Student: The target is the sigma 54 modulation protein / S30EA ribosomal protein from Chromatiaceae.

Target sequence: MDQRIKKLINQNAQAIQDSFPGRRYDIQARIAEEFDQLNGHRVRVELIAISPDRQQIMVREAKKKADESIKSAFTSLKSKLRRLGLKRPQQHTTPPVASTVPATST

Starting nanobody: EVQLQASGGGFVQPGGSLRLSCAASGYTSSFYAMGWFRQAPGKEREFVSAISLSPIGTTYYADSVKGRFTISRDNSKNTVYLQMNSLRAEDTATYYCAPDEYYVIVDDPDDYDYWGQGTQVTVSS

The predicted pose of the binder on its target:
């Protein structure tokens, strides 16, 4: 992957962490080129965020350029995380179960 | 300088078990996650498993190993473990560990800059 693209992903992930102090998220990014017969070549970005209380939040965007897809995906993720914060009462201080967590599907 | 030592490989029969270890030294405080990758002869390096070093400690597995392999960590020793059970001939490969220094986990081996020495796992009748 292009170093500029790796840096862009990391900058946007850091911005998510900075926007939600006290609620650290584990974030996975998956990037793939795809071809759509109607829309042509696109870059798909999937973001999977895991909250401290083990909720999974997923977003998926596909634009013509990788940087557009990345920015759009992280914008969508930020919006979803904010809406979840509005629907649920305050964070608990109880930490998650030890260092081992249930496996996630790929 | 960061050094990674992968160990625990060996020869085992199908259905057997091995436990791999990856010990990191040097400037490890910036690592976001640790990943395991493998490479069989004539094949590209592929993702096996990763674990977040955050308090959440989320684990990730490739579909081919899910249910058979378990990743874990010991932060007091800067060590990550891969427990491999129900081993198959297809698991024969050199296994590598690699740190993730970014705020996000990516399962593409081309996105990792530092690789330790590998440890050989051979599963044969």
């Amino acid at each position: 992957m292009d170093q500029r693209i790796k840096k862009l992903i990391n900058q946007n992930a850091q911005a998510i962490q900075d926007s939600f102090p006290g609620r650290r998220y584990d974030i996975q990014a998956r990037i793939a080129e795809e071809f759509d017969q109607l829309n042509g070549h696109r870059v798909r970005v999937e973001l999977i965020a895991i909250s401290p209380d083990r909720q999974q939040i997923m977003v998926r965007e596909a634009k013509k350029k990788a940087d557009e897809s990345i920015k759009s995906a992280f914008t969508s993720l930020k919006s979803k995380l904010r809406r979840l914060g509005l629907k649920r009462p305050q964070q608990h201080t109880t930490p998650p179960v030890a260092s081992t967590v249930p496996a996630t599907s790929t | 300088e960061v050094q990674l030592q992968a160990s625990g490989g060996g020869f085992v029969q199908p259905g057997g078990s091995l436990r791999l270890s990856c010990a990191a030294s040097g400037y490890t405080s910036s690592f976001y996650a640790m990943g395991w990758f493998r490479q069989a002869p004539g094949k590209e390096r592929e993702f096996v498993s990763a674990i977040s070093l955050s308090p959440i400690g989320t684990t990730y597995y490739a579909d081919s190993v899910k249910g058979r392999f378990t990743i874990s960590r010991d932060n007091s020793k800067n060590t990550v473990y891969l427990q491999m059970n129900s081993l198959r001939a297809e698991d024969t490969a050199t296994y590598y560990c690699a740190p993730d220094e970014y705020y996000v986990i990516v399962d593409d081996p081309d996105d990792y800059d530092y690789w330790g020495q590998g440890t050989q796992v051979t599963v044969s009748s």

All structures and binding effects here are computed, not measured. If Gly57Ile + Tyr103His were made, would you call the result a stronger or weaker binder?

Tutor: Much weaker, by prediction. Binder Tyr103 lies against target Ala13 and Gln14, while binder Gly57 just grazes target Asp26. The variant has no reliable pose, so lost packing or crowding by isoleucine are only guesses. The starting design remains the incumbent.

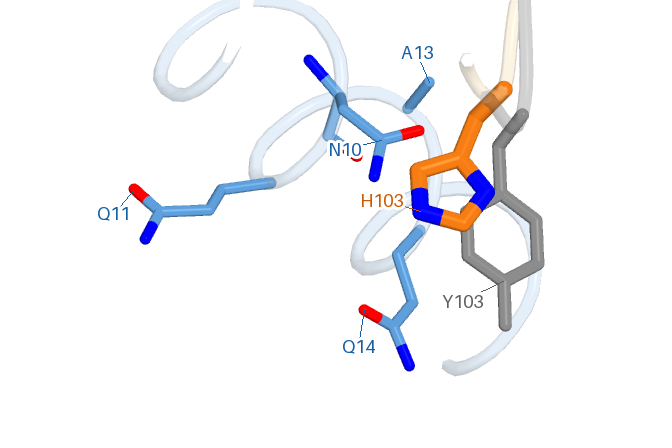
Tyr103His overlaid on the earlier pose, with the old side chain gray, the new one orange, and target Asn10, Ala13 and Gln14 blue. Here and below, any dashes link polar atoms that lie close in one sampled model; the text follows the consensus of the predictions, so the two can differ.

Student: Is this binder improved by Thr58Val + Asp107Tyr?

Tutor: It appears not; predicted binding worsens sharply, with no trustworthy placement. Binder Thr58 hydrogen-bonds to target Asp26 through both backbone and hydroxyl, and valine lacks that hydroxyl. Binder Asp107 only skims target Gln28 and Arg30, though either substitution could be responsible.

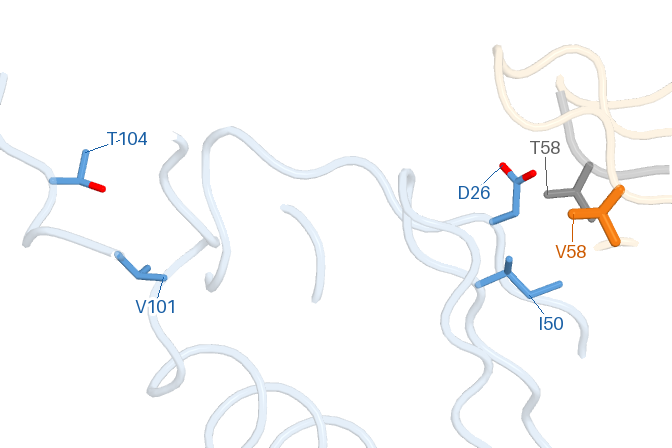
Thr58Val near target Asp26 and Ile50.

Student: How does Ile56Leu + Thr58Trp alter the way the binder recognises the target?

Tutor: Predicted recognition worsens greatly. Binder Ile56 rests on target Tyr25, Asp26 and Pro52. The new contacts are uncertain, but leucine is a modest change, whereas tryptophan removes the hydroxyl and adds considerable bulk.

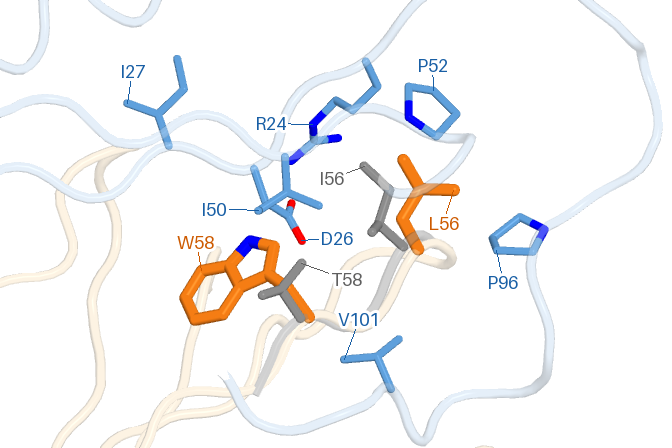
Ile56Leu + Thr58Trp overlaid on the earlier pose, near target Asp26, Ile50 and Pro52.

Student: Tighter or looser binding after Asp110Glu + Asp111Ala?

Tutor: Neither, really, as modelled. Binder Ala111 keeps a backbone hydrogen bond to target Lys6 but loses packing there and on target Met1. In the shifted pose, binder Glu110 bonds to that methionine's backbone and binder Asp108 leans on it, perhaps compensating. Neither substitution is kept.

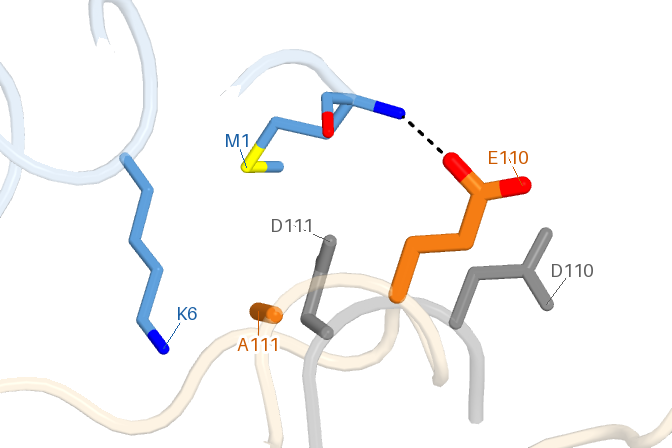
Asp110Glu + Asp111Ala beside target Met1 and Lys6.

Student: Help me understand the effect of Ile51Leu + Thr59Lys on recognition.

Tutor: Predicted recognition looks essentially the same. The pose moves, but neither position touches the target consistently before or after. The incumbent stays.

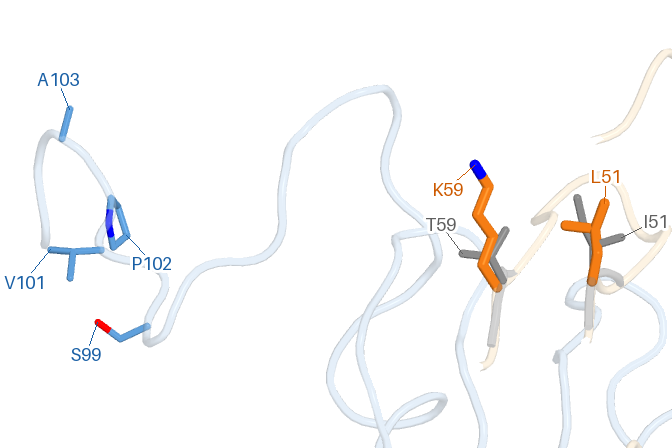
Ile51Leu + Thr59Lys with target Ser99, Val101 and Pro102.

Student: Would Ser52Asp + Thr59Leu make a stronger or weaker binder?

Tutor: A much weaker one is predicted, without a dependable pose. Binder Ser52 hydrogen-bonds to target Asp26, so an aspartate there plausibly brings two negative charges together. Binder Thr59 has no lasting contact to lose.

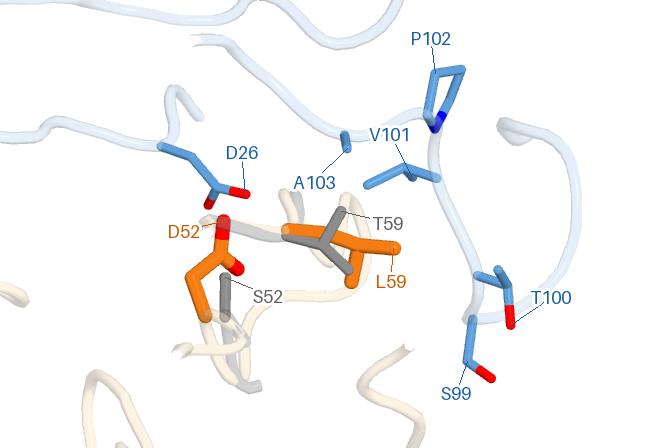
Ser52Asp + Thr59Leu overlaid on the earlier pose, with target Asp26 and Val101.

Student: Is the binder improved by Ile56Leu + Tyr103Arg?

Tutor: It appears so in the predictions, and this becomes the incumbent. Binder Leu56 keeps isoleucine's packing partners and adds a backbone hydrogen bond to target Arg54 as the pose shifts. Binder Arg103 leaves target Ala13 but keeps its backbone bond to target Asn10, and its long polar side chain hydrogen-bonds to target Gln14. Neither earns sole credit, though tryptophan now looks the likelier culprit in round three.

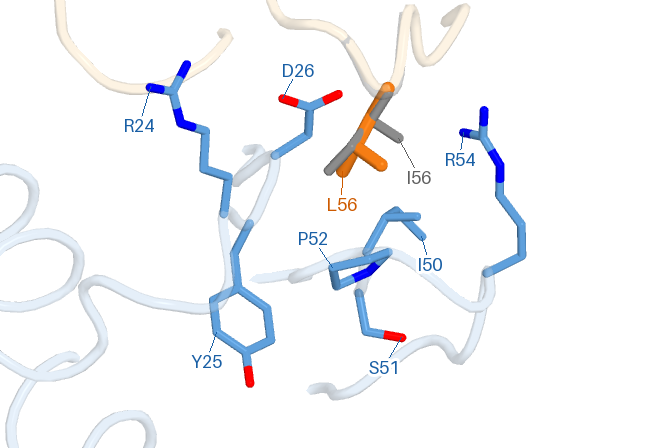
Ile56Leu among target Tyr25, Asp26, Pro52 and Arg54.

Student: How does Pro55Gly + Thr58Ser alter recognition?

Tutor: It is predicted to worsen greatly. Binder Ser58 keeps the bonds to target Asp26 and touches target Ile50, but loses threonine's hydrogen bond to target Arg54. Binder position 55 makes no steady contact either way. Losing proline's rigidity and threonine's branching may loosen the loop.

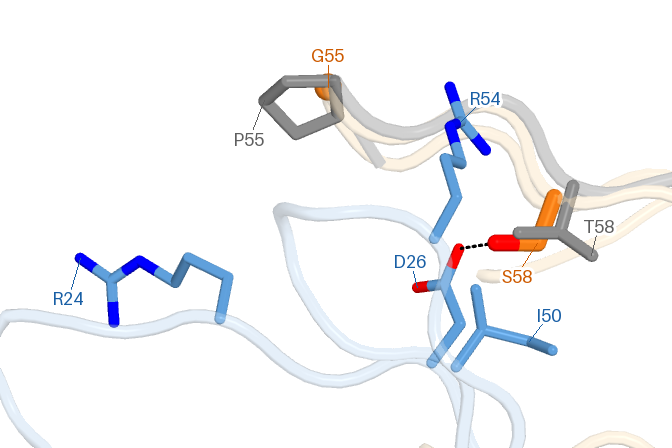
Pro55Gly + Thr58Ser near target Asp26, Ile50 and Arg54.

Student: Tighter or looser after Leu56Lys + Tyr102Trp?

Tutor: Far looser, by prediction, with no credible pose. Lysine puts a charge where binder Leu56 nestles against target Tyr25 and Pro52, and tryptophan enlarges the ring that meets target Lys6. Either could disturb the fit.

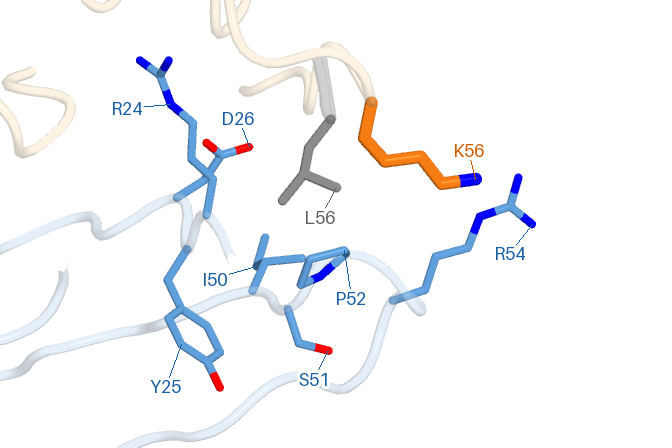
Leu56Lys beside target Tyr25, Pro52 and Arg54.

Student: I wonder what Leu56Asn + Tyr102Val does to recognition.

Tutor: Predicted recognition suffers badly. Binder Asn56 trades leucine's packing for a hydrogen bond to the backbone of target Arg24. Binder Val102 still meets target Lys6 and adds target Ile9, so I suspect the lost hydrophobic contact at binder position 56.

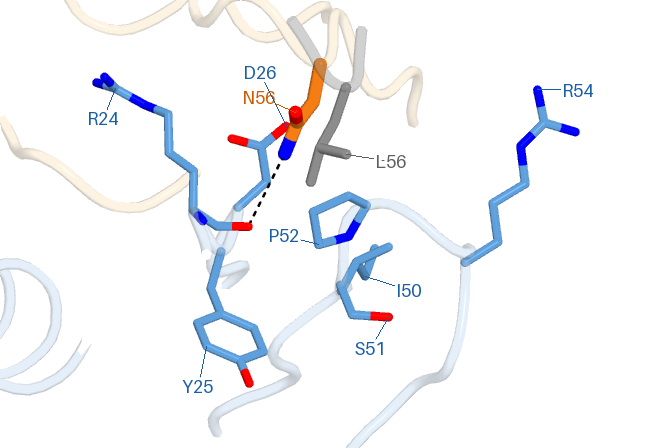
Leu56Asn near target Arg24, Tyr25 and Pro52.

Student: With Leu56Gly + Thr58Ser, would you call the binder stronger or weaker?

Tutor: Much weaker, as computed. No convincing pose emerges, but glycine removes the whole side chain covering target Tyr25, Asp26 and Pro52, and serine trims another contact residue. The incumbent stands.

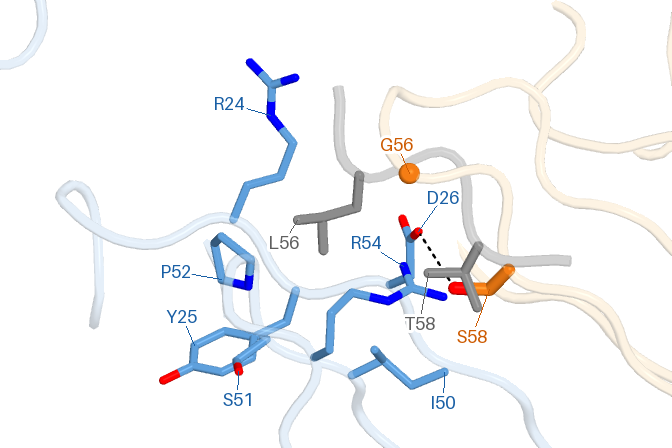
Leu56Gly + Thr58Ser with target Tyr25, Asp26 and Pro52.

Student: Is the binder improved by Asp100Asn + Ile105Glu?

Tutor: It appears so, by a large predicted margin, and both carry forward. Binder Ile105 pairs backbone to backbone with target strand residues Ile27 and Ala29. Its replacement keeps the Ala29 pairing, forms a salt bridge with target Arg30 and bonds to the backbone of target Ile31. The pose shifts, and binder Arg103 lets go of target Gln14. Binder position 100 has no steady contact before or after, yet removing its charge might matter indirectly.

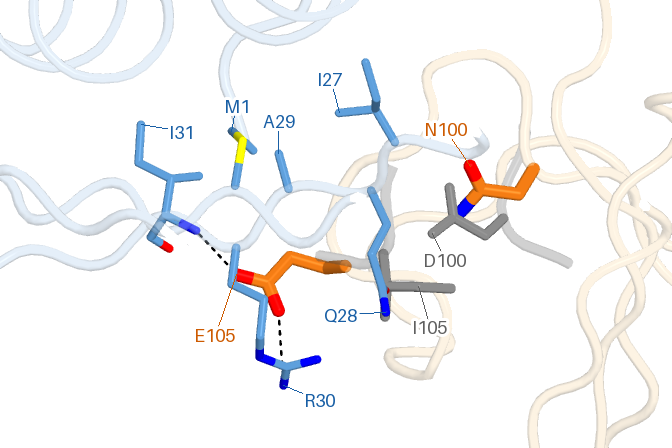
Asp100Asn + Ile105Glu with target Ala29, Arg30 and Ile31.

Student: How does Tyr102Leu + Glu105Leu alter recognition?

Tutor: Predicted recognition improves, giving a new incumbent in a shifted pose. Binder Leu102 sits on target Lys6 and Ile9, where tyrosine touches Lys6, Lys7 and Asn10, so it gains a hydrophobic partner. Binder Leu105 gives up the salt bridge but restores backbone pairing with target Ile27 and packing against target Gln28. Glutamate is apparently dispensable there.

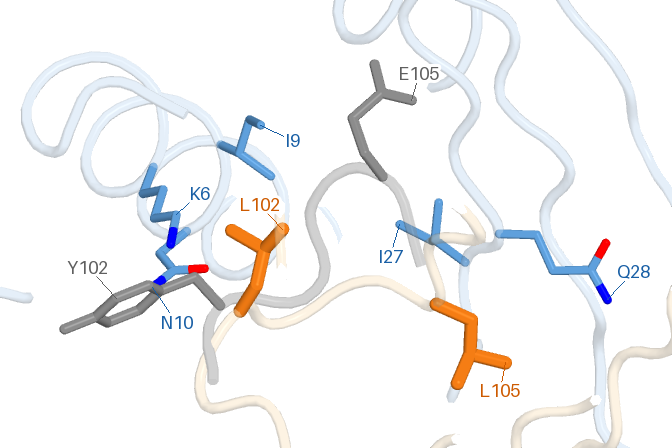
Tyr102Leu + Glu105Leu, with the old binder overlaid on the new pose, near target Lys6, Ile9, Ile27 and Gln28.

Student: Tighter or looser after Leu102Phe + Asp111Glu?

Tutor: Much looser, the prediction says. Binder Phe102 keeps leucine's partners and adds target Met1, while binder Glu111 gains a bond to that methionine's backbone. However, binder Asp110 loses its own backbone bond there, and binder Val106 leaves target Ala29. These exchanges don't readily explain so large a drop.

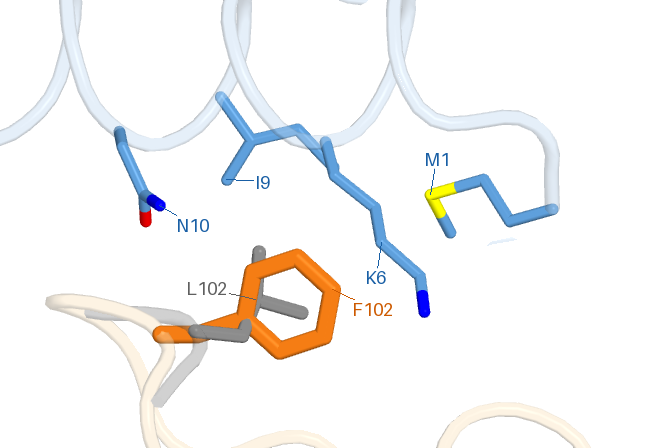
Leu102Phe beside target Met1, Lys6 and Ile9.

Student: Help me understand how Glu101Asp + Asp107Arg affects recognition.

Tutor: It looks essentially the same in the model, so the incumbent stays. Binder Asp101 gains a salt bridge to target Lys6, where glutamate merely brushes target Asn10. Binder Arg107 hydrogen-bonds to target Gln28 but replaces a salt bridge to target Arg30 with neighbouring positive charges. Gain and loss may cancel.

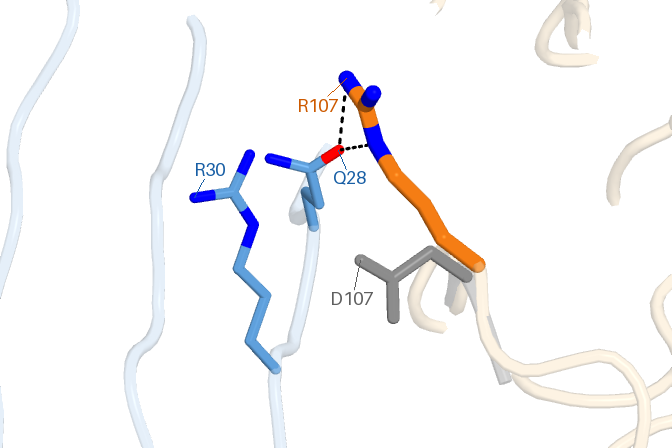
Asp107Arg beside target Gln28 and Arg30.

Student: Would Leu56Asn + Thr58Asn give a stronger or weaker binder?

Tutor: Far weaker, by prediction. Binder Asn56 bonds to the backbone of target Arg24 but abandons target Tyr25 and Pro52. Binder Asn58 hydrogen-bonds to target Asp26 and Arg54, yet loses threonine's backbone bond to that aspartate. The new polar contacts seem poor compensation.

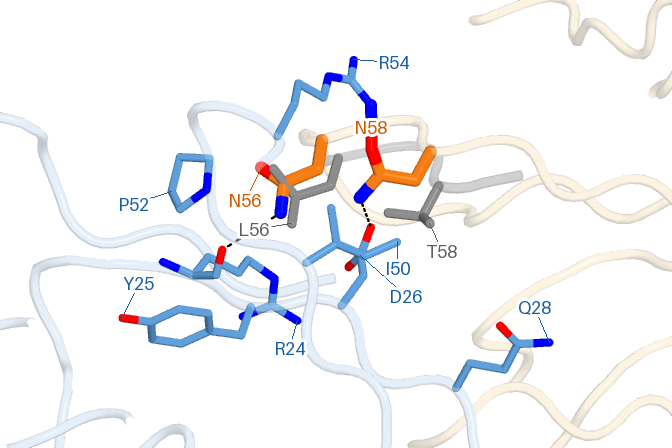
Leu56Asn + Thr58Asn among target Arg24, Tyr25, Asp26 and Arg54.

Student: Which design comes out best overall?

Tutor: The one carrying Ile56Leu + Asp100Asn + Tyr102Leu + Tyr103Arg + Ile105Leu, predicted to bind far better than the start, with a confidently modelled interface.

Final sequence: EVQLQASGGGFVQPGGSLRLSCAASGYTSSFYAMGWFRQAPGKEREFVSAISLSPLGTTYYADSVKGRFTISRDNSKNTVYLQMNSLRAEDTATYYCAPNELRVLVDDPDDYDYWGQGTQVTVSS

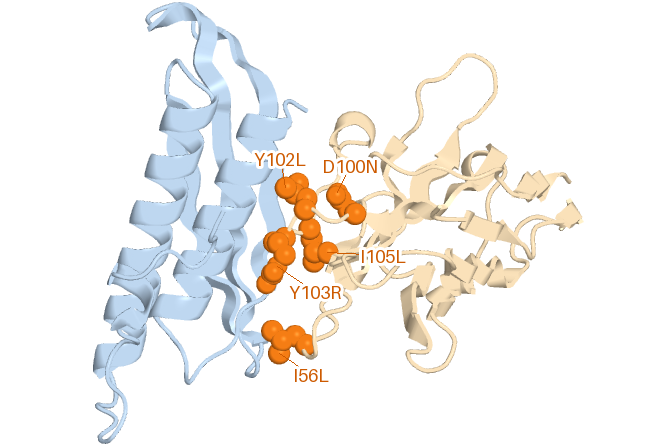
The final complex, with the target pale blue, the binder pale orange and side chains that differ from the start as orange spheres.

Student: What does this target want from a binder?

Tutor: Substitutions come in pairs here, so individual preferences are inferences. In CDR2, the predictions favor small hydroxyl side chains, binder Ser52, Ser54 and Thr58, which join CDR1's Tyr32 around target Asp26. They also favor an aliphatic side chain at binder position 56, against target Tyr25 and Pro52.

In CDR3, they favor binder Leu102 and Val104 against target Ile9, binder Arg103 reaching target Asn10 and Gln14, and binder Leu105 pairing its backbone with the target strand. Binder Asp107 and Asp113 complement target Arg30 and Lys6, respectively.

On the binder, the predictions argue against replacing Thr58, putting an acid at 52, or using a polar residue or glycine at 56, and they give no support to phenylalanine or tryptophan at 102.